# Minibinder variants against a bacterial fatty acid hydroxylase

The target is a bacterial fatty acid hydroxylase.

Target sequence: MTFPLSQVLGFFCTFLYGSFFEWTLHKYLMHQPRWQYPFRAHAVVHHGLFRTGPQYFLSDAKVIRKVRFAWWNAPMILILHSPAILYIEYLLGSNILFGALSAIVAYYSLYEYLHYCMHIPKGRWLEKTVWFRWLDSHHHMHHKRHFNNLNVVLPLADIVFGTLIPRNEHLPVPDREEGAIQVGVVLAES

Starting minibinder: QKYTMADFKRDAIEARKALDAGDGETAMRIHNKLILRLVMADDDEDFDPDDVSSETLMELQEMLEELLEEYGDEYELGLLEELQ

Structure prediction before any mutation:
């Protein structure tokens, strides 16, 4: 397999894997108390602060930090995956490291950015796309049903594991244009 | 008068009692208070959020699911009011 093709395939496969990694961490670490820190931070604090309807959006500037992950998560995820990717490279005789690590960075960055935009509306071009609105409705429903719709970026694992709530059962997402105005007031007053 | 871990545990019990009695307003108000205490814990010497047991955290999460299922988002989160 040529070097560019193997890196492209590494990226694609690793990005698809990201859906299952996200689902697993979200369900078993963030919504179950196996490790107190992610459970407290997400299931208790994040879901207690960001709910459904108007309370899905940021309501106080002091809590904006509770949308984002800690800075050390990205390096930790990369370090944890690197030995496995290098071993796969060895077994296959194909170079995939750059493509695979780039996919992890891309998936993590999309997670952080999309999740931030979902709770902190600002009228961004992205927020007007059908793609974002579909994911936003998916995530809004997760704030009602904490063990469903566990993917933020790519709902592949939700489909495969049967945790997807169909769109006809979703609560209506609050008006993002009105939400952007209210969040703007909250941030200006801080 | 400082807010302690004993106060946190007492409030969690009271929130569960209110929820079981069908008093969603009281249950949500106390639950909001507990969430705000976890958020603001850095400024309280007598309250370390790492000391909250997994059982208590699980109970808070279960209460939130029950409150959202039964009452939805009827009760506003009032950060400043609950801590004053």
């Amino acid at each position: 397999m040529t070097f560019p093709l193997s890196q492209v395939l590494g990226f694609f496969c690793t990005f698809l894997y990201g859906s299952f990694f996200e689902w697993t961490l979200h369900k078993y670490l963030m919504h179950q108390p196996r490790w107190q820190y992610p459970f407290r931070a997400h299931a208790v604090v994040h879901h207690g602060l960001f709910r459904t309807g108007p309370q899905y959006f940021l309501s106080d500037a002091k809590v904006i930090r509770k949308v984002r992950f800690a800075w050390w998560n990205a390096p930790m995820i990369l370090i944890l995956h690197s030995p496995a990717i290098l071993y796969i490279e060895y077994l296959l005789g194909s170079n995939i490291l750059f493509g695979a690590l780039s996919a992890i960075v891309a998936y993590y960055s999309l997670y952080e950015y999309l999740h931030y935009c979902m709770h902190i509306p600002k009228g961004r071009w992205l927020e007007k796309t059908v793609w974002f609105r579909w994911l936003d409705s998916h995530h809004h429903m997760h704030h009602k049903r904490h063990f469903n719709n566990l993917n933020v970026v790519l709902p592949l694992a939700d489909i495969v594991f049967g945790t997807l709530i169909p769109r006809n059962e979703h609560l209506p997402v609050p008006d993002r244009e009105e939400g952007a105005i209210q969040v703007g007031v909250v941030l200006a007053e801080s | 008068q400082k807010y302690t871990m004993a106060d946190f545990k007492r409030d969690a019990i009271e929130a569960r009692k209110a929820l079981d009695a069908g008093d969603g307003e009281t249950a949500m108000r106390i639950h909001n208070k507990l969430i705000l205490r976890l958020v603001m814990a850095d400024d309280d010497e007598d309250f370390d959020p790492d000391d909250v047991s997994s059982e208590t955290l699980m109970e808070l999460q279960e209460m939130l699911e029950e409150l959202l299922e039964e009452y939805g988002d009827e009760y506003e989160l009032g950060l400043l009011e609950e801590l004053q």

All structures and effects on binding described here come from computation rather than experiment.

## Step 1: Y75S

Y75S is predicted to leave binding about the same, so the starting design remains the running best. Tyr75, in a binder loop, only grazes the target's Gln55, and serine finds no steady partner. The binder's Leu64 also loses contact with the target's His146, apparently at little cost.

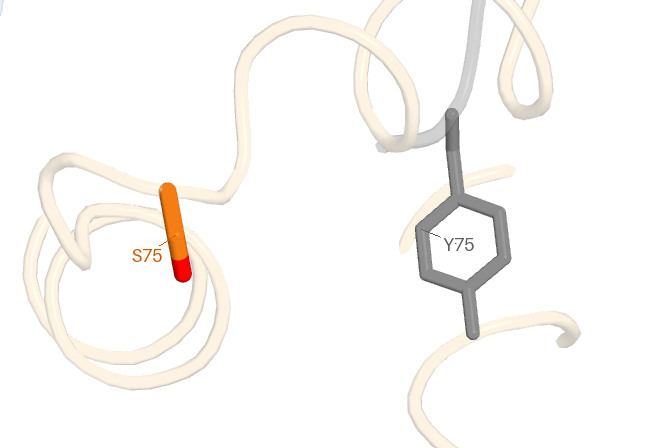
Y75S, with the old side chain in gray and the new in orange; target residues, blue in other close-ups, are too distant to be drawn. These views use one predicted model apiece and draw its polar contacts as dashes; the text follows the consensus of the predictions, so the two can differ.

## Step 2: L57F

L57F, in the binder's third helix, is predicted to weaken binding and is not kept. Leu57 nestles among the target's Gln36, Phe39, Arg40 and Val44. With phenylalanine, the model cannot place the binder reliably, perhaps because the rigid ring fits poorly into the space leucine fills.

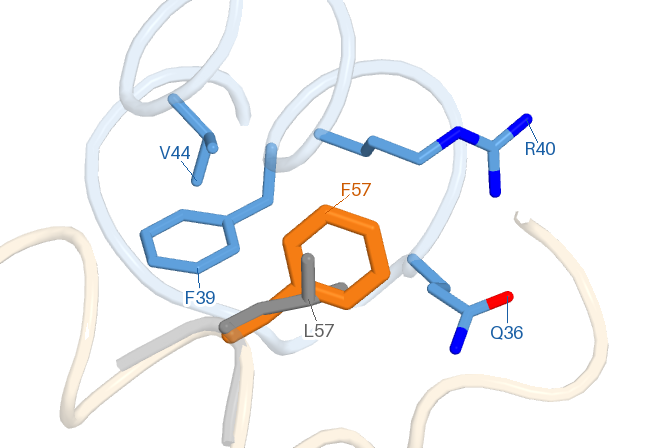
L57F beside the target's Gln36, Phe39, Arg40 and Val44.

## Step 3: L79F

The loop change L79F is predicted to be harmless, but brings no gain and is not carried forward. Leucine and phenylalanine both rest against the target's Leu49, so either hydrophobic side chain seems able to supply this contact.

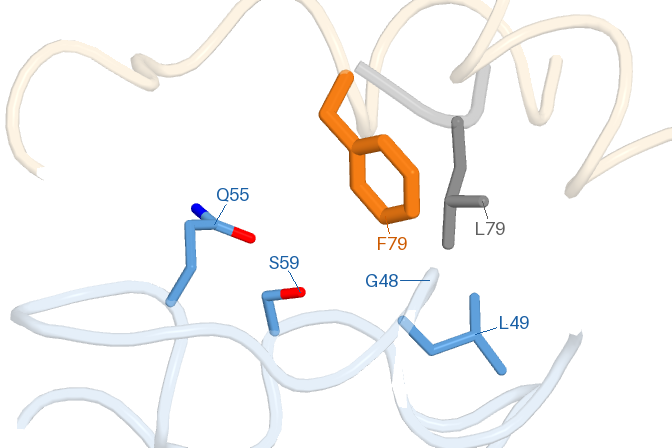
L79F with the target's Gly48, Leu49, Gln55 and Ser59.

## Step 4: D73E

With D73E the design is less likely to bind, by the model, and aspartate stays. Asp73 lies in a binder loop against the target's Thr52, whereas the glutamate variant has no dependable binding mode. The charge is unchanged, which points to the extra length as a possible cause.

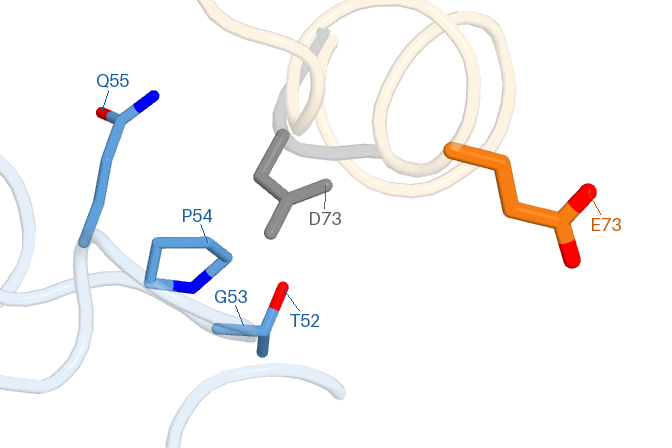
D73E near the target's Thr52, Gly53, Pro54 and Gln55.

## Step 5: N32Q

N32Q is predicted to diminish binding and is set aside. From the binder's second helix, Asn32 forms a hydrogen bond with the target's Arg51. Glutamine offers the same amide one carbon farther out, yet the modelled complex becomes uncertain. The bond may depend on asparagine's shorter reach.

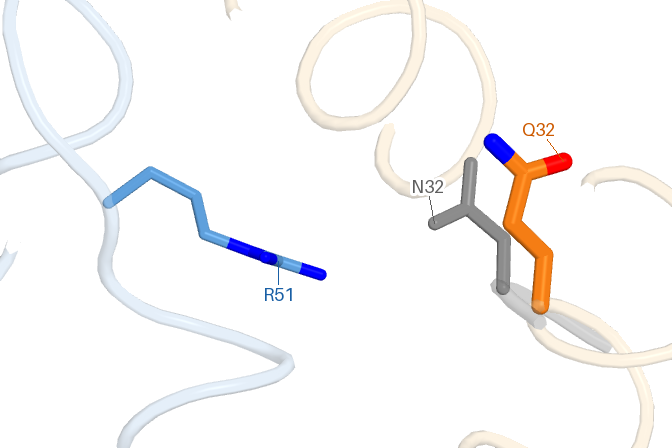
N32Q next to the target's Arg51.

## Step 6: I35S

I35S, a turn along the same helix, is predicted to be harmful, so isoleucine is retained. Ile35 covers a nonpolar patch formed by the target's Val44, Gly48 and Leu49. The serine variant cannot be positioned with confidence, and its small polar side chain would probably leave that patch poorly covered.

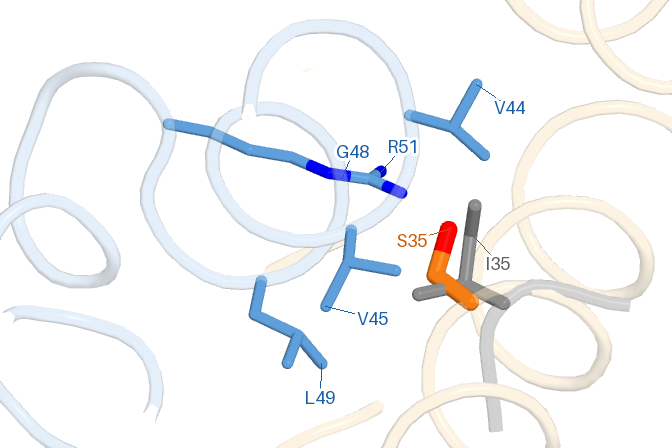
I35S with the target's Val44, Val45, Gly48, Leu49 and Arg51.

## Step 7: E76R

E76R is predicted to weaken binding, and the running best stands. Glu76, in a binder loop, only brushes the target's Gln55, yet with arginine the model settles on no clear complex. The charge is reversed, but so faint a contact does not explain the result.

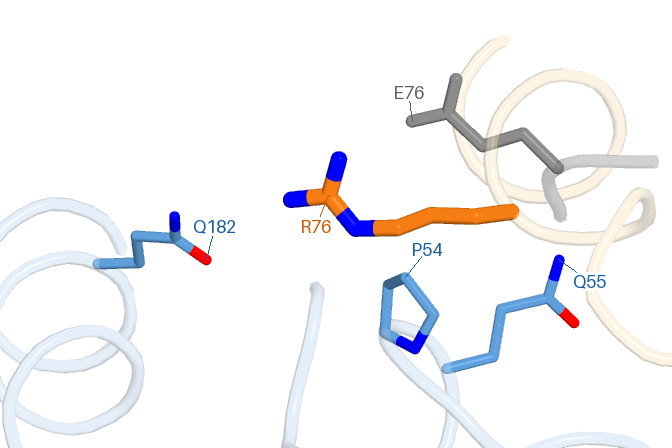
E76R near the target's Pro54, Gln55 and Gln182.

## Step 8: L38A

By the model, L38A makes binding less likely, and it is dropped. Leu38 reaches from the binder's second helix to the target's Val45. With alanine the placement is unreliable, plausibly because a methyl group is too short to maintain that hydrophobic contact.

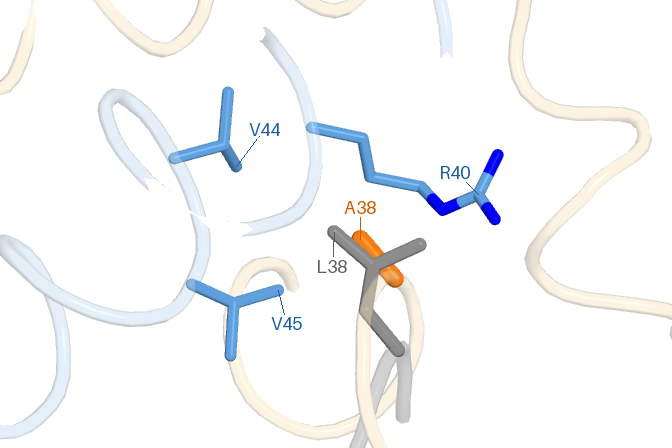
L38A beside the target's Arg40, Val44 and Val45.

## Step 9: S54Y

S54Y is predicted to diminish binding, so serine stays. Ser54, in the binder's third helix, sits just within reach of the target's Pro33 and Gln36. Tyrosine yields no trustworthy arrangement of the two proteins, and there may be too little room here for its ring.

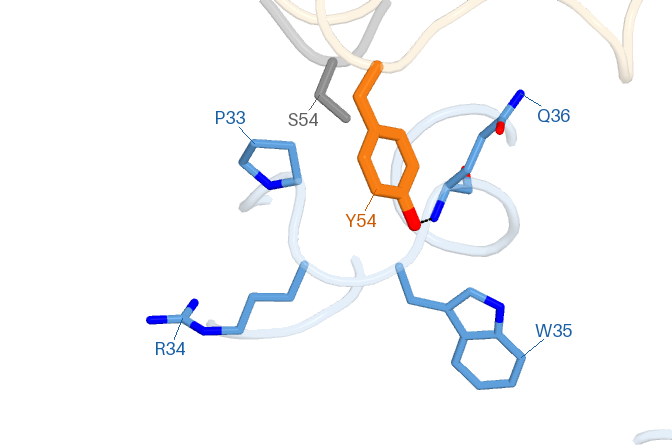
S54Y with the target's Pro33, Arg34, Trp35 and Gln36.

## Step 10: L57S

L57S is predicted to have little effect on binding and does not displace the running best. The binder sits differently, however. In place of leucine's contacts with the target's Gln36, Phe39, Arg40 and Val44, Ser57 forms hydrogen bonds to the target's Arg51 and the backbone of Gly48. The tie therefore seems to reflect an alternative binding mode, and does not show that serine can do leucine's job in the original one.

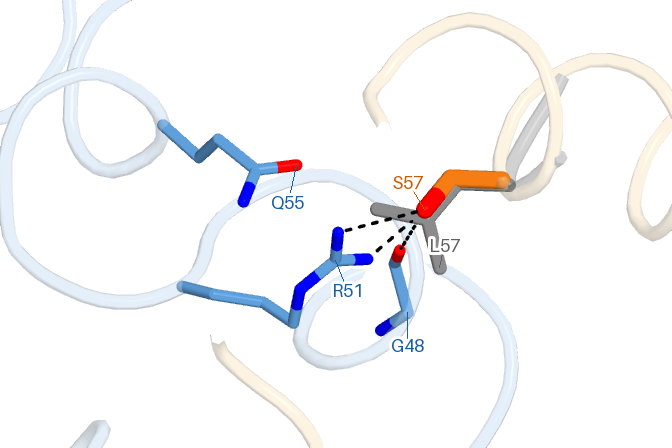
L57S near the target's Gly48, Arg51 and Gln55.

## Step 11: L57V

L57V is predicted to be harmful, and leucine remains. Valine is also hydrophobic, but gives no well-defined complex. Being shorter and branched near the backbone, it may fail to span the target's Gln36, Phe39, Arg40 and Val44 as leucine does. Of the residues tried here, only leucine convincingly supports the original binding mode.

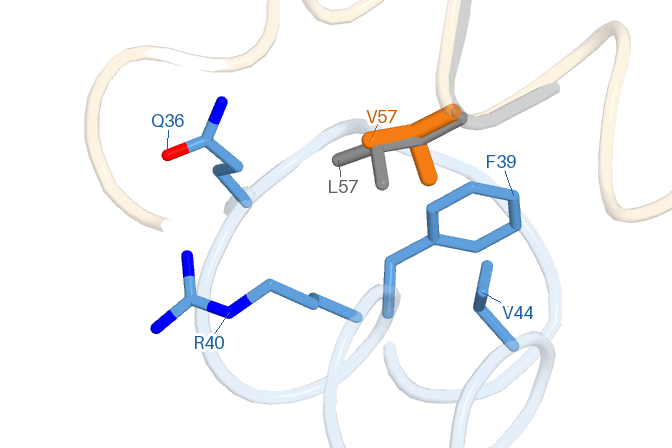
L57V among the target's Gln36, Phe39, Arg40 and Val44.

## Step 12: V39I

V39I leaves the design less likely to bind, by the model, and is not kept. Val39, in the binder's second helix, leans on the target's Val45 and Leu49. Isoleucine adds only one carbon, yet the binder's position becomes uncertain, which suggests a snug fit.

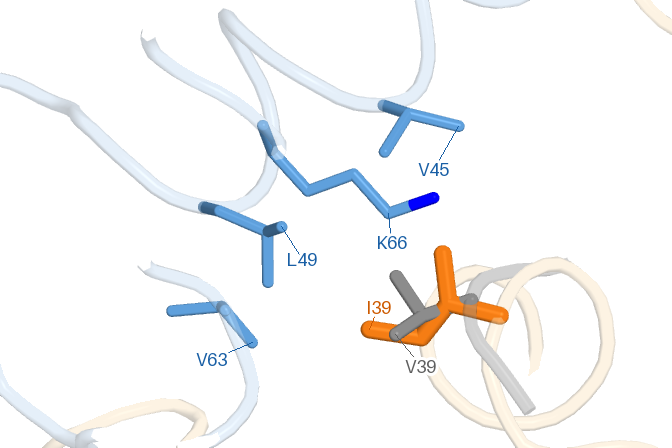
V39I with the target's Val45, Leu49, Val63 and Lys66.

## Step 13: E76P

E76P is predicted to boost binding greatly, and this variant becomes the running best. Where glutamate skims the target's Gln55, proline packs against it. The binder's Asp73 shifts from the target's Thr52 to Pro54, and the binder's Leu64 leaves the target's His146.

Proline restricts the backbone and may hold the loop in a shape that suits this surface. Simply removing the negative charge is a less likely explanation, since arginine also removes it and is predicted to weaken binding.

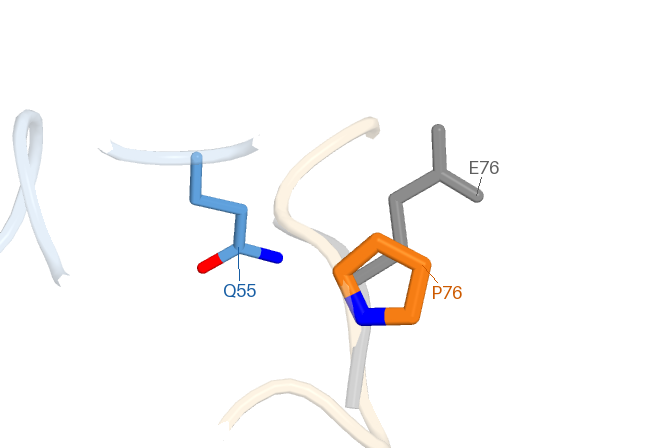
E76P next to the target's Gln55.

## Step 14: V39K

Added to the Pro76 design, V39K is predicted to weaken binding severely and is discarded. In the running best, Val39 touches the target's Leu49, while the lysine variant has no reliable placement. A long, charged side chain probably suits this nonpolar contact poorly. Together with V39I, this suggests that the position needs a compact residue.

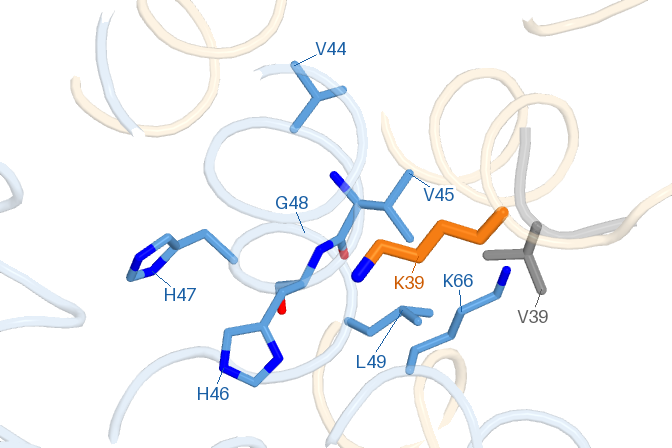
V39K with the target's Val44 through Leu49 and Lys66.

## Step 15: Y75T

Y75T is predicted to be very harmful, so tyrosine stays. Tyr75 now grazes the target's Arg51 and Gln55, and threonine grazes only Gln55. The larger differences lie elsewhere: the binder's Glu65 loses its hydrogen bond and packing with the target's His146, and its Glu69 loses a salt bridge to the target's Lys144.

The binder's Leu64 regains His146 and its Gly72 backbone forms a hydrogen bond to the target's Thr52, but these apparently do not compensate. Since Y75S is neutral in the starting design, the cost may be specific to threonine or to a loop containing Pro76.

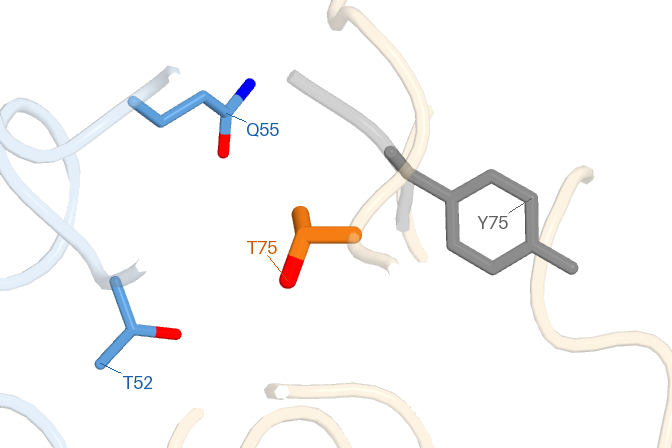
Y75T near the target's Thr52 and Gln55.

## Step 16: L79R

L79R is predicted to strengthen binding and joins E76P in the running best. In the Pro76 design, Leu79 has no steady partner, whereas arginine reaches the target's Glu189 and forms a salt bridge. A long, positive side chain seems to suit this acidic neighborhood.

New hydrogen bonds from the binder's backbone may also contribute. Pro49 gains one to the target's Gln36, and Leu80 gains one to the target's Asp60 in place of its packing there.

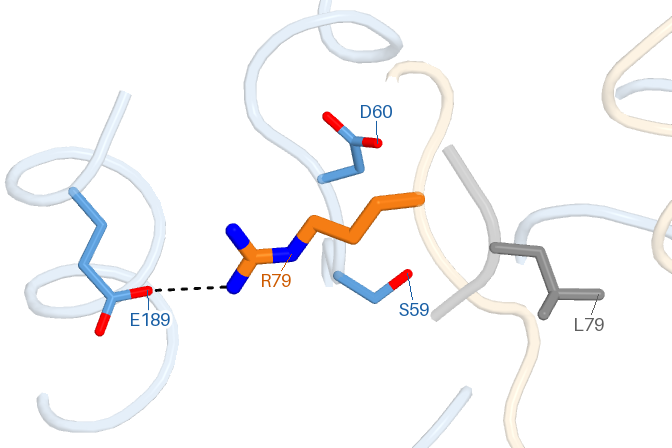
L79R with the target's Ser59, Asp60 and Glu189.

## Step 17: D73Y

D73Y is predicted to diminish binding and is left out. Asp73 now only skims the target's stretch from Thr52 to Gln55. Tyrosine lies against Thr52, Gly53 and Pro54 in that stretch and makes a backbone hydrogen bond to Gln55.

Elsewhere, the binder's Leu80 packs against the target's Asp60 again, but its Pro49 loses the hydrogen bond to the target's Gln36. That loss may matter, as the richer local contacts do not explain the outcome.

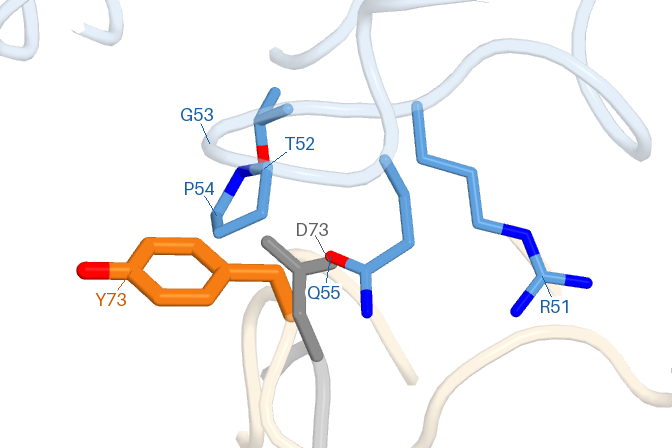
D73Y beside the target's Arg51 through Gln55.

## Step 18: L77V

L77V is predicted to be helpful and is carried forward. Leu77, in the binder loop, touches the target's Leu49 and makes a backbone hydrogen bond to Gln55. Valine gives up that bond but packs against the target's Leu49, Arg51 and Gln55, while the binder's Arg79 gains contact with the target's Asp60. The shorter side chain may let the loop settle closer.

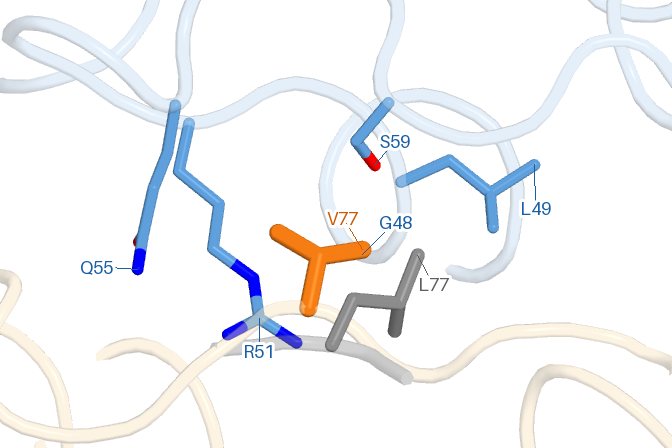
L77V with the target's Gly48, Leu49, Arg51, Gln55 and Ser59.

## The final design

The top-ranked variant combines E76P, L77V and L79R. It is predicted to bind far better than the start, and its interface is modelled with confidence.

Final sequence: QKYTMADFKRDAIEARKALDAGDGETAMRIHNKLILRLVMADDDEDFDPDDVSSETLMELQEMLEELLEEYGDEYPVGRLEELQ

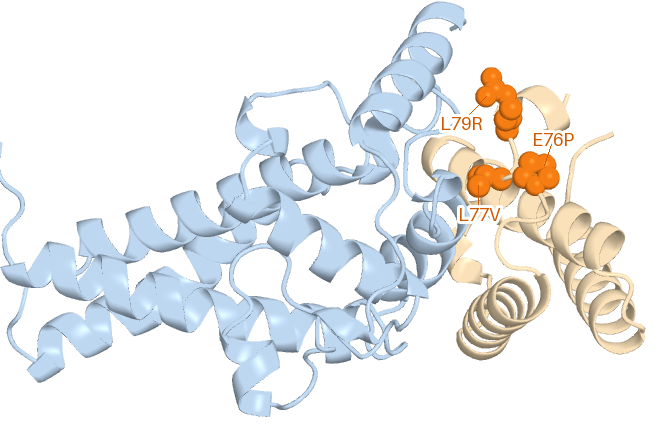
The final complex, with the target in pale blue, the binder in pale orange and the side chains changed by E76P, L77V and L79R as orange spheres.

## What this target wants from a binder

The predictions favor closely fitted aliphatic side chains on the binder's helices: Ile35 over the target's Val44, Gly48 and Leu49, Leu38 against its Arg40 and Val45, and Leu57 among its Gln36, Phe39, Arg40 and Val44. Binder position 39, which ends up against the target's Lys66, favors compact valine.

Polar contacts surround this core. The binder's Asn32 and Glu65 form hydrogen bonds with the target's Arg51 and His146, respectively. Its Asp42, Asp43, Asp50 and Glu69 form salt bridges with basic target residues, although no step changes these acids.

In the binder loop, the model prefers proline at 76, valine at 77 and arginine at 79. In the final complex that arginine meets the target's Ser59 backbone and Asp60, so its value may not rest on the earlier Glu189 salt bridge alone.

The predictions argue against lengthening the binder's Asn32, Val39 or Asp73, trimming Ile35 or Leu38, and replacing Leu57 with phenylalanine or valine. They also disfavor tyrosine at 54, arginine at 76, and threonine at 75 beside Pro76.